Q: The target is the small subunit of a bacterial 3-isopropylmalate dehydratase: MQTNRCWKFGEDIDTDQILPSQYLLLSSVEEMMKHAMAPQASHFAQEAEPGDIIVAGANFGCGSSREQAPMVLKAHGIKAVIAPSFGRIYFRNSINLGLLTIELKETEEFSDGDRIAVDVDNGIVFNATTEKEYRFEPPSGLPKKILDAGGLLAYLDEQKKTWRADPASAT

The starting design is an 80-residue minibinder: SRLSGAGRRARRAYVRRQFEELLPRFREAHRKTQETVAFYQSMGLDRLTPEQRQRAEDLFDELGEIQAEHLDEALAIDNL

Predicted structure:
């Protein structure tokens, strides 16, 4: 079972703390992602590895509606953000960008640097450092299809191919 | 869950609306945003006024809101 590093944060991590607004006008995601989480952890952008997991308190992604907040986390290859709750728009923008969000109450039991494994299909988060297992409701329906495609635009591109190739499948 | 026949038809209607209504709306908002961002970048980002920075933030917020509203429709369809 592959495990990844837990990046632990507190409550009310707003979109300015995920990506300070001064960086929204940089020319690319590659430039913006260098500043991901900088107010909370100045070393995040340099040390985060693909598959790493963010664990935070309530209201992760509160604040503005800008998709650049989940976008820079996705660009770092963050596998999932785990929190008791998410900002309404952040939650939707995450799914639309293919970034998994997991609602889990017990996030105070996680510490920075813990080793985490996530079994999305069975709704299991395993903390290998504490040897504790947690259950969450796995994504289902259209949100799952969107996440599996890698985001809304990717999902629509897949539907476009099928839709145009077989008009009779419209039923 | 498997979709029923009514659910499959609703999903295809949703996909059609995305291509016919949402993508054009998003593309236009995106184009407007990119023109403004390019202009601000050409000025030098250090020289932007607080009002210009706020306008850029508002444009990015608008794009995010357009995309987020799509999921509300998708969630409604999946409950059919």
């Amino acid at each position: 079972m592959q495990t990844n590093r837990c990046w632990k944060f507190g409550e009310d991590i707003d979109t300015d703390q995920i990506l300070p607004s001064q960086y929204l006008l940089l020319s690319s995601v590659e430039e913006m992602m260098k500043h991901a989480m900088a107010p909370q952890a100045s070393h995040f952008a340099q040390e985060a590895e693909p598959g790493d997991i963010i664990v935070a308190g309530a209201n992760f992604g509160c604040g503005s509606s800008r998709e650049q907040a989940p976008m820079v986390l996705k660009a770092h290859g963050i596998k999932a953000v785990i929190a008791p709750s998410f900002g309404r728009i952040y939650f939707r923008n995450s799914i639309n960008l293919g970034l998994l969000t997991i609602e889990l109450k017990e996030t105070e039991e996680f510490s920075d640097g813990d080793r985490i494994a996530v079994d999305v299909d069975n709704g299991i988060v395993f903390n290998a450092t504490t040897e504790k297992e947690y259950r969450f409701e796995p994504p289902s329906g259209l949100p799952k299809k969107i996440l599996d495609a890698g985001g809304l635009l990717a999902y629509l591109d897949e539907q476009k191919k099928t839709w145009r190739a077989d008009p009779a499948s419209a039923t | 869950s498997r979709l029923s026949g009514a659910g499959r038809r609703a999903r295809r209607a949703y996909v059609r609306r995305q291509f016919e209504e949402l993508l054009p709306r998003f593309r236009e908002a995106h184009r407007k945003t990119q023109e403004t961002v390019a202009f601000y970048q050409s000025m030098g980002l250090d020289r932007l006024t607080p009002e210009q920075r706020q306008r850029a933030e508002d444009l990015f917020d608008e794009l995010g809101e357009i995309q987020a509203e799509h999921l509300d429709e998708a969630l409604a369809i999946d409950n059919l």

Where do they meet?

A: The binder's two helices span several patches. Its Val37, Leu45, Ala56 and Phe60 gather around target Leu24 and Leu25, while its Glu57, Asp61 and Glu65 hydrogen-bond to target serines. Further along, helix 2 meets target Arg92, Ile95 and Asn96, and helix 1 rests against target Leu156. All structures here are models, and every effect on binding is a computed estimate that no experiment has tested.

Q: What happens in the first step, with Ala68Gln and His70Phe?

A: Predicted affinity is much lower, so the starting design remains the current lead. On helix 2, Ala68 sits against target Ile89 and Arg92, and His70 against target Leu152. The altered binder cannot be placed reliably, so crowding by the larger side chains is only a guess.

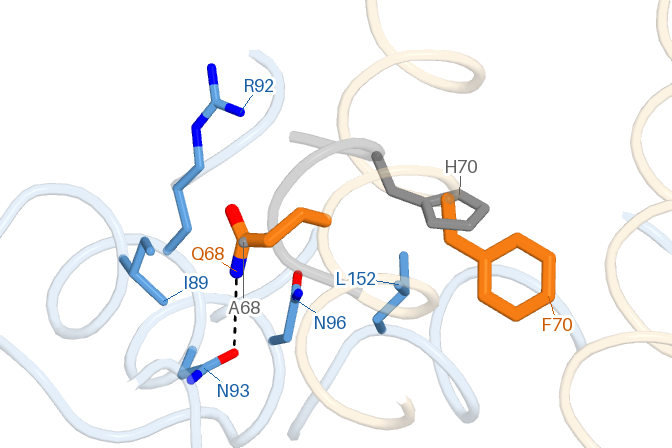
Ala68Gln and His70Phe, with old side chains gray, new ones orange, and target residues including Ile89, Arg92 and Leu152 blue. The close-ups each come from a single predicted structure, whose polar contacts are dashed; the text goes by what most predictions agree on, which may be fewer bonds.

Q: What about Gln67Met?

A: This swap is predicted to stabilize the complex and is carried forward. Position 67 on helix 2 keeps its backbone hydrogen bond to target Asn96, and methionine adds packing against target Glu67, Leu152 and Leu153. A flexible, nonpolar chain probably suits those leucines better than an amide does, although binder His70 loses touch with target Leu152.

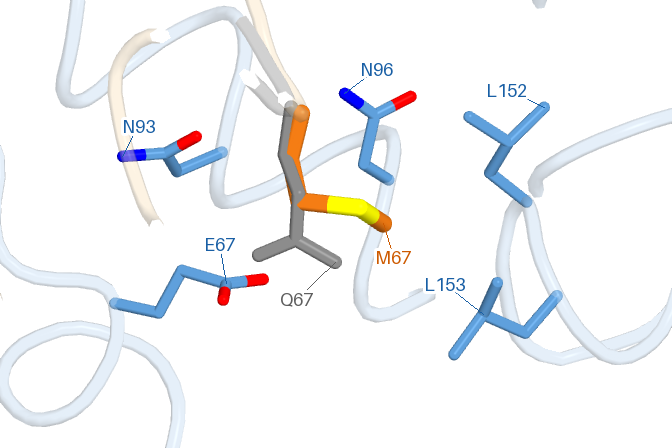
Gln67Met beside target Glu67, Asn96, Leu152 and Leu153.

Q: And Ala13Arg with Leu71Tyr?

A: Predicted affinity increases, and both swaps join the current lead. Position 13 on helix 1 makes no lasting contact with either side chain. On helix 2, Tyr71 keeps leucine's contacts with target Arg92 and Ile95 and also reaches target Asn96 and Ile146, suggesting that the ring fills this site more fully. The binder shifts, bringing helix 1 against target Tyr155 and Trp163. This step alone cannot divide the credit.

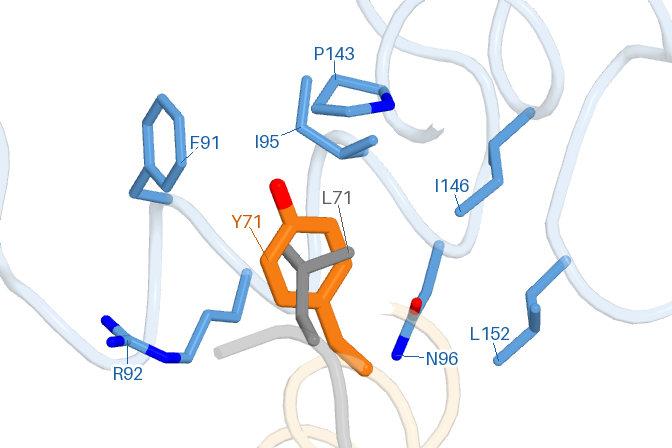
Leu71Tyr among target Arg92, Ile95, Asn96 and Ile146.

Q: How does Phe26Leu fare?

A: It is predicted to destabilize the complex and is dropped. From helix 1, Phe26 touches target Asn96, Leu152 and Leu153. Leucine keeps the two leucine contacts but misses the asparagine, so reach seems to matter as well as hydrophobicity.

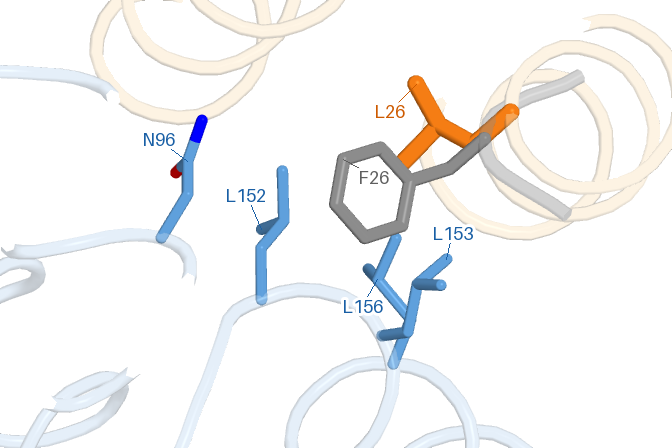
Phe26Leu facing target Asn96, Leu152 and Leu153.

Q: What do Phe60His and Tyr71Asp do?

A: Predicted affinity decreases sharply, and neither is kept. In the current lead, Phe60 on helix 2 covers target Leu24 and Leu25, whereas the more polar histidine meets target Leu24 and Gln68. Asp71 holds none of tyrosine's contacts. A short, charged group plausibly fits that largely nonpolar site poorly, though either swap could contribute.

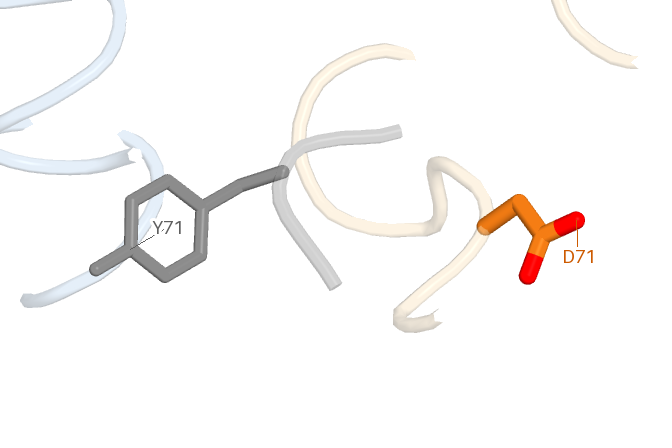
Tyr71Asp, with the old binder laid onto the new pose and no target residue near enough to draw.

Q: What about Arg27Met with Phe60Pro?

A: The pair is predicted to destabilize the complex greatly, so the current lead stands. On helix 1, Met27 still touches target Leu153 but cannot form arginine's salt bridge to target Asp157. Pro60 keeps target Leu24 and loses target Leu25. Proline also lacks a backbone NH and may disturb helix 2.

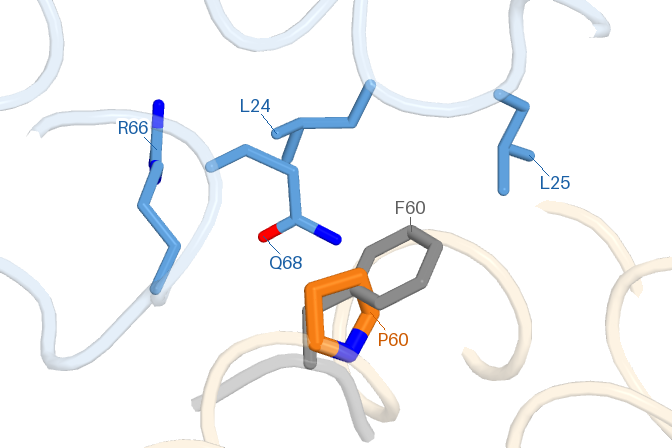
Phe60Pro near target Leu24, Leu25 and Gln68.

Q: And Ala56Val with Tyr71Gln?

A: Predicted affinity is far lower, and both are discarded. Val56 on helix 2 touches target Leu25 just as alanine does. Gln71 stays against target Arg92 and hydrogen-bonds to target Asn96, but gives up target Ile95 and Ile146. Helix 1 loses contacts too. The new bond may not repay the lost nonpolar packing, although valine's share is unknown.

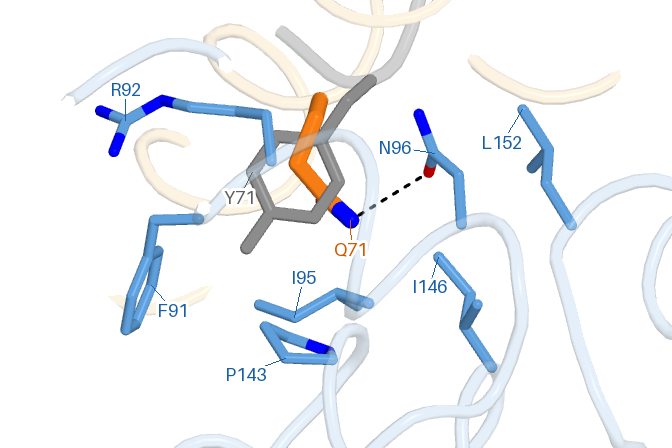
Tyr71Gln with target Arg92, Ile95, Asn96 and Ile146.

Q: What does Tyr71Leu do alone?

A: Predicted affinity decreases, so tyrosine stays. Leucine retains target Arg92 and Ile95 but loses target Asn96 and Ile146. The binder shifts, its Phe19 leaving target Tyr155 and its Glu20 leaving target Trp163. Since binder Arg13 is still present, this step isolates a benefit from the tyrosine itself.

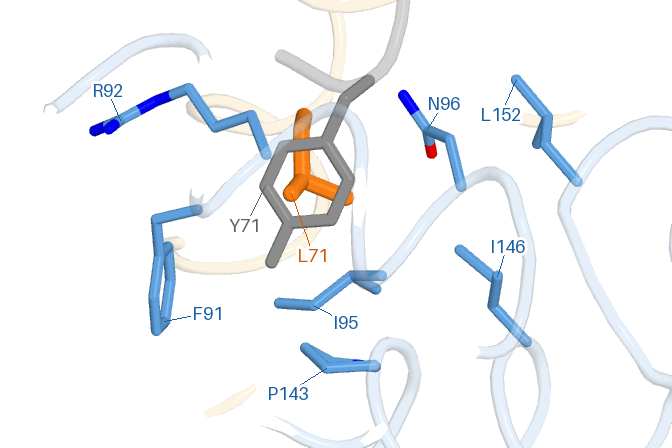
Tyr71Leu among target Arg92, Ile95, Asn96 and Ile146.

Q: How about Gln41Met and Glu57Asp?

A: Predicted affinity is essentially unchanged, and the current lead is retained. Met41 on helix 1 still touches target Ser27 but lacks glutamine's hydrogen bond to the backbone of target Leu25. On helix 2, the shorter Asp57 only grazes target Ser21 and Leu24, where glutamate hydrogen-bonds to the serine. These bonds may add little overall, perhaps because water competes for them.

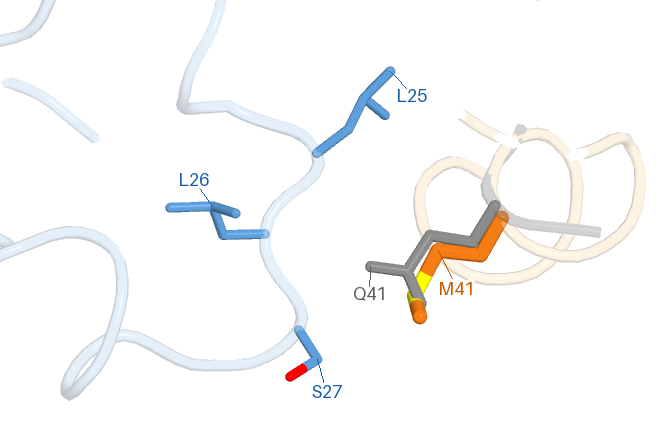
Gln41Met beside target Leu25, Leu26 and Ser27.

Q: What follows from Arg13Met and Arg16Val?

A: Together they are predicted to destabilize the complex, and neither is adopted. Binder position 13 still has no lasting contact, and Val16, like arginine, touches target Trp163. The pose moves, however, and binder Phe19 and Glu20 both lose that tryptophan. Arginine's long chain may help seat helix 1, or valine may suit a helix less well.

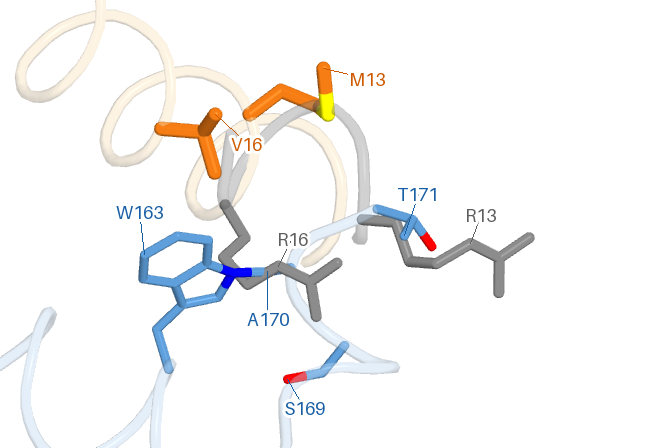
Arg16Val and Arg13Met, with target Trp163, Ser169, Ala170 and Thr171.

Q: And Phe60Met with Ala74Val?

A: Predicted affinity decreases steeply, leaving the current lead in place. Met60 keeps target Leu24 and Leu25 and adds target Gln68. On helix 2, Ala74 only brushes target Leu142 and Leu152, while valine presses against both, plus target Tyr155 and Leu156. These gains do not explain the result. Valine may crowd helix 1, since binder Phe19 loses target Tyr155 and binder Leu22 loses target Leu156.

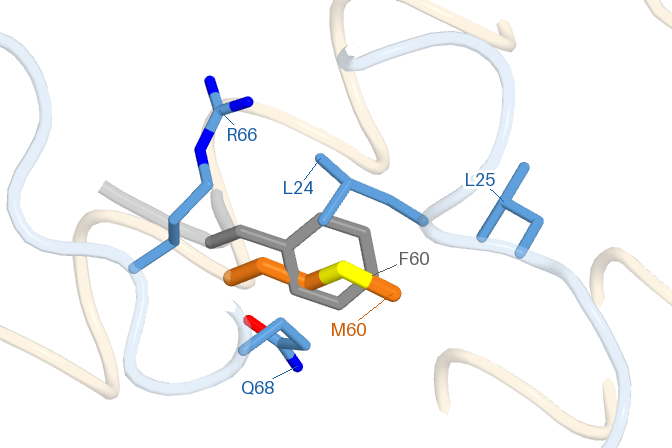
Phe60Met near target Leu24, Leu25 and Gln68.

Q: What about Glu20Gly and Leu48Glu?

A: They are predicted to destabilize the complex strongly and are set aside. Gly20 loses glutamate's contact with target Trp163, and its flexibility may loosen helix 1. In the binder's loop, Leu48 lightly touches target Leu25, whereas Glu48 finds no steady partner, and nearby Leu45 also lets go of that target leucine. Two nonpolar patches lose cover, and either could matter.

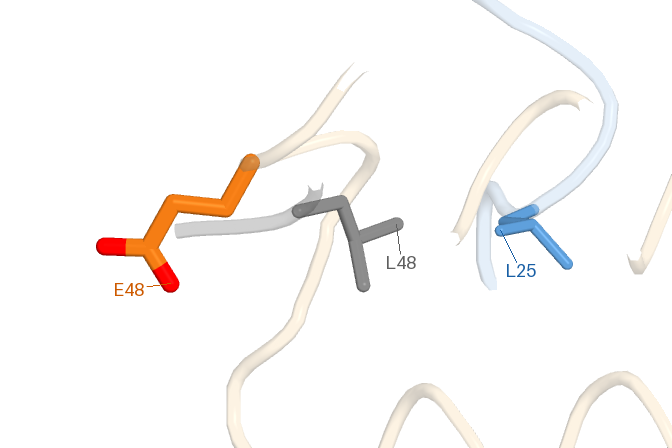
Leu48Glu with target Leu25.

Q: How do Leu23Ile and Phe60Arg fare?

A: Predicted affinity is much lower, so both are dropped. On helix 1, Leu23 touches target Leu156 and Lys160, and isoleucine keeps only the former. Arg60 hydrogen-bonds to the backbone of target Leu24 but trades target Leu25 for Gln68. Binder His30 also loses its hydrogen bond to target Glu67. Placing a charge beside the leucines may be costly, though the two swaps are not separated.

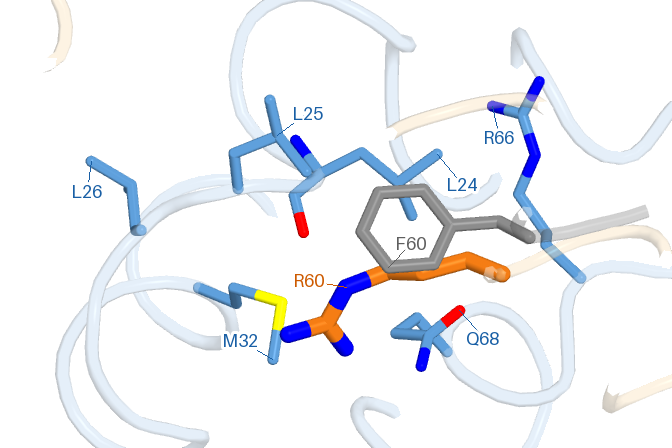
Phe60Arg among target Leu24, Leu25, Arg66 and Gln68.

Q: And Phe60Leu with Tyr71Leu?

A: Predicted affinity stays about level, and the current lead is kept. Leu60 holds target Leu24 without Leu25, and Leu71 again lacks target Asn96 and Ile146. Because Tyr71Leu alone lowers predicted affinity, Leu60 appears to compensate in this setting, although the contacts do not show how.

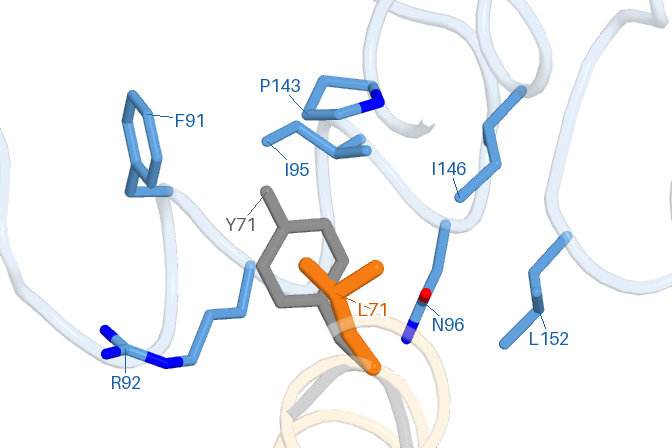
Tyr71Leu beside target Arg92, Ile95, Asn96 and Ile146.

Q: What does Glu65Pro do?

A: It is predicted to destabilize the complex severely and is not kept. Proline rests against target Ser65, which glutamate only skims. Binder Asp61 gains a salt bridge to target Arg66 but loses its hydrogen bond to the backbone of target Ser65, and binder Tyr71 loses target Asn96. A proline in the middle of helix 2 probably distorts it and displaces these neighbors.

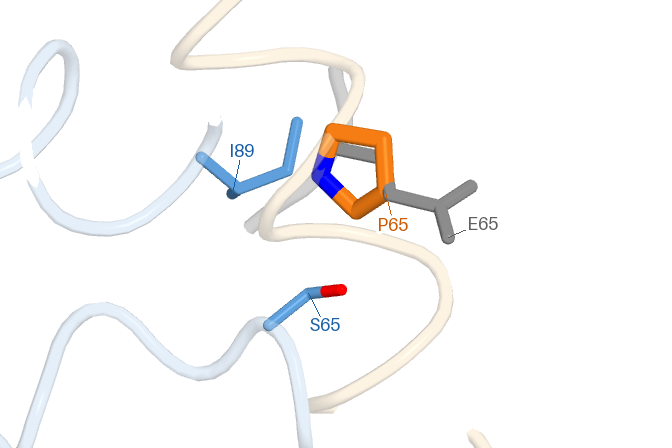
Glu65Pro near target Ser65 and Ile89.

Q: Which design comes out best overall?

A: The one carrying Ala13Arg, Gln67Met and Leu71Tyr, whose predicted affinity is far higher than the starting design's: SRLSGAGRRARRRYVRRQFEELLPRFREAHRKTQETVAFYQSMGLDRLTPEQRQRAEDLFDELGEIMAEHYDEALAIDNL

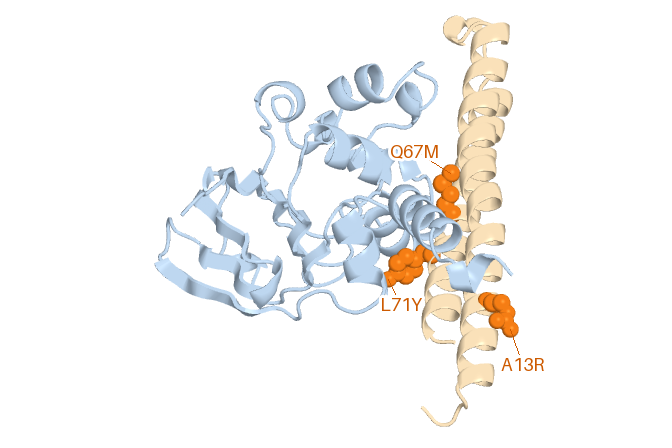
The whole final complex, with the target pale blue, the binder pale orange, and side chains that differ from the start as orange spheres.

Q: So what does this target want from a binder?

A: The predictions favor large, mostly nonpolar side chains around target Asn96 and the nearby leucines and isoleucines. Single swaps support methionine over glutamine at binder position 67, tyrosine over leucine at 71, and phenylalanine over leucine at 26. Binder Arg13 has no demonstrated benefit of its own.

Paired swaps give less certain guidance. They favor phenylalanine at binder position 60, against target Leu24 and Leu25, with leucine also suitable, at least alongside binder Leu71. They also suggest keeping binder Arg16, Phe19 and Glu20 around target Trp163, and binder Arg27 opposite target Asp157. The hydrogen bonds from binder Gln41 and Glu57 look dispensable.

The predictions disfavor proline within helix 2 and, more tentatively, glycine at binder position 20, histidine or arginine at 60, aspartate or glutamine at 71, and extra bulk at 68 or 74. Added contacts alone do not ensure higher predicted affinity, so each swap is best judged by how the whole interface responds.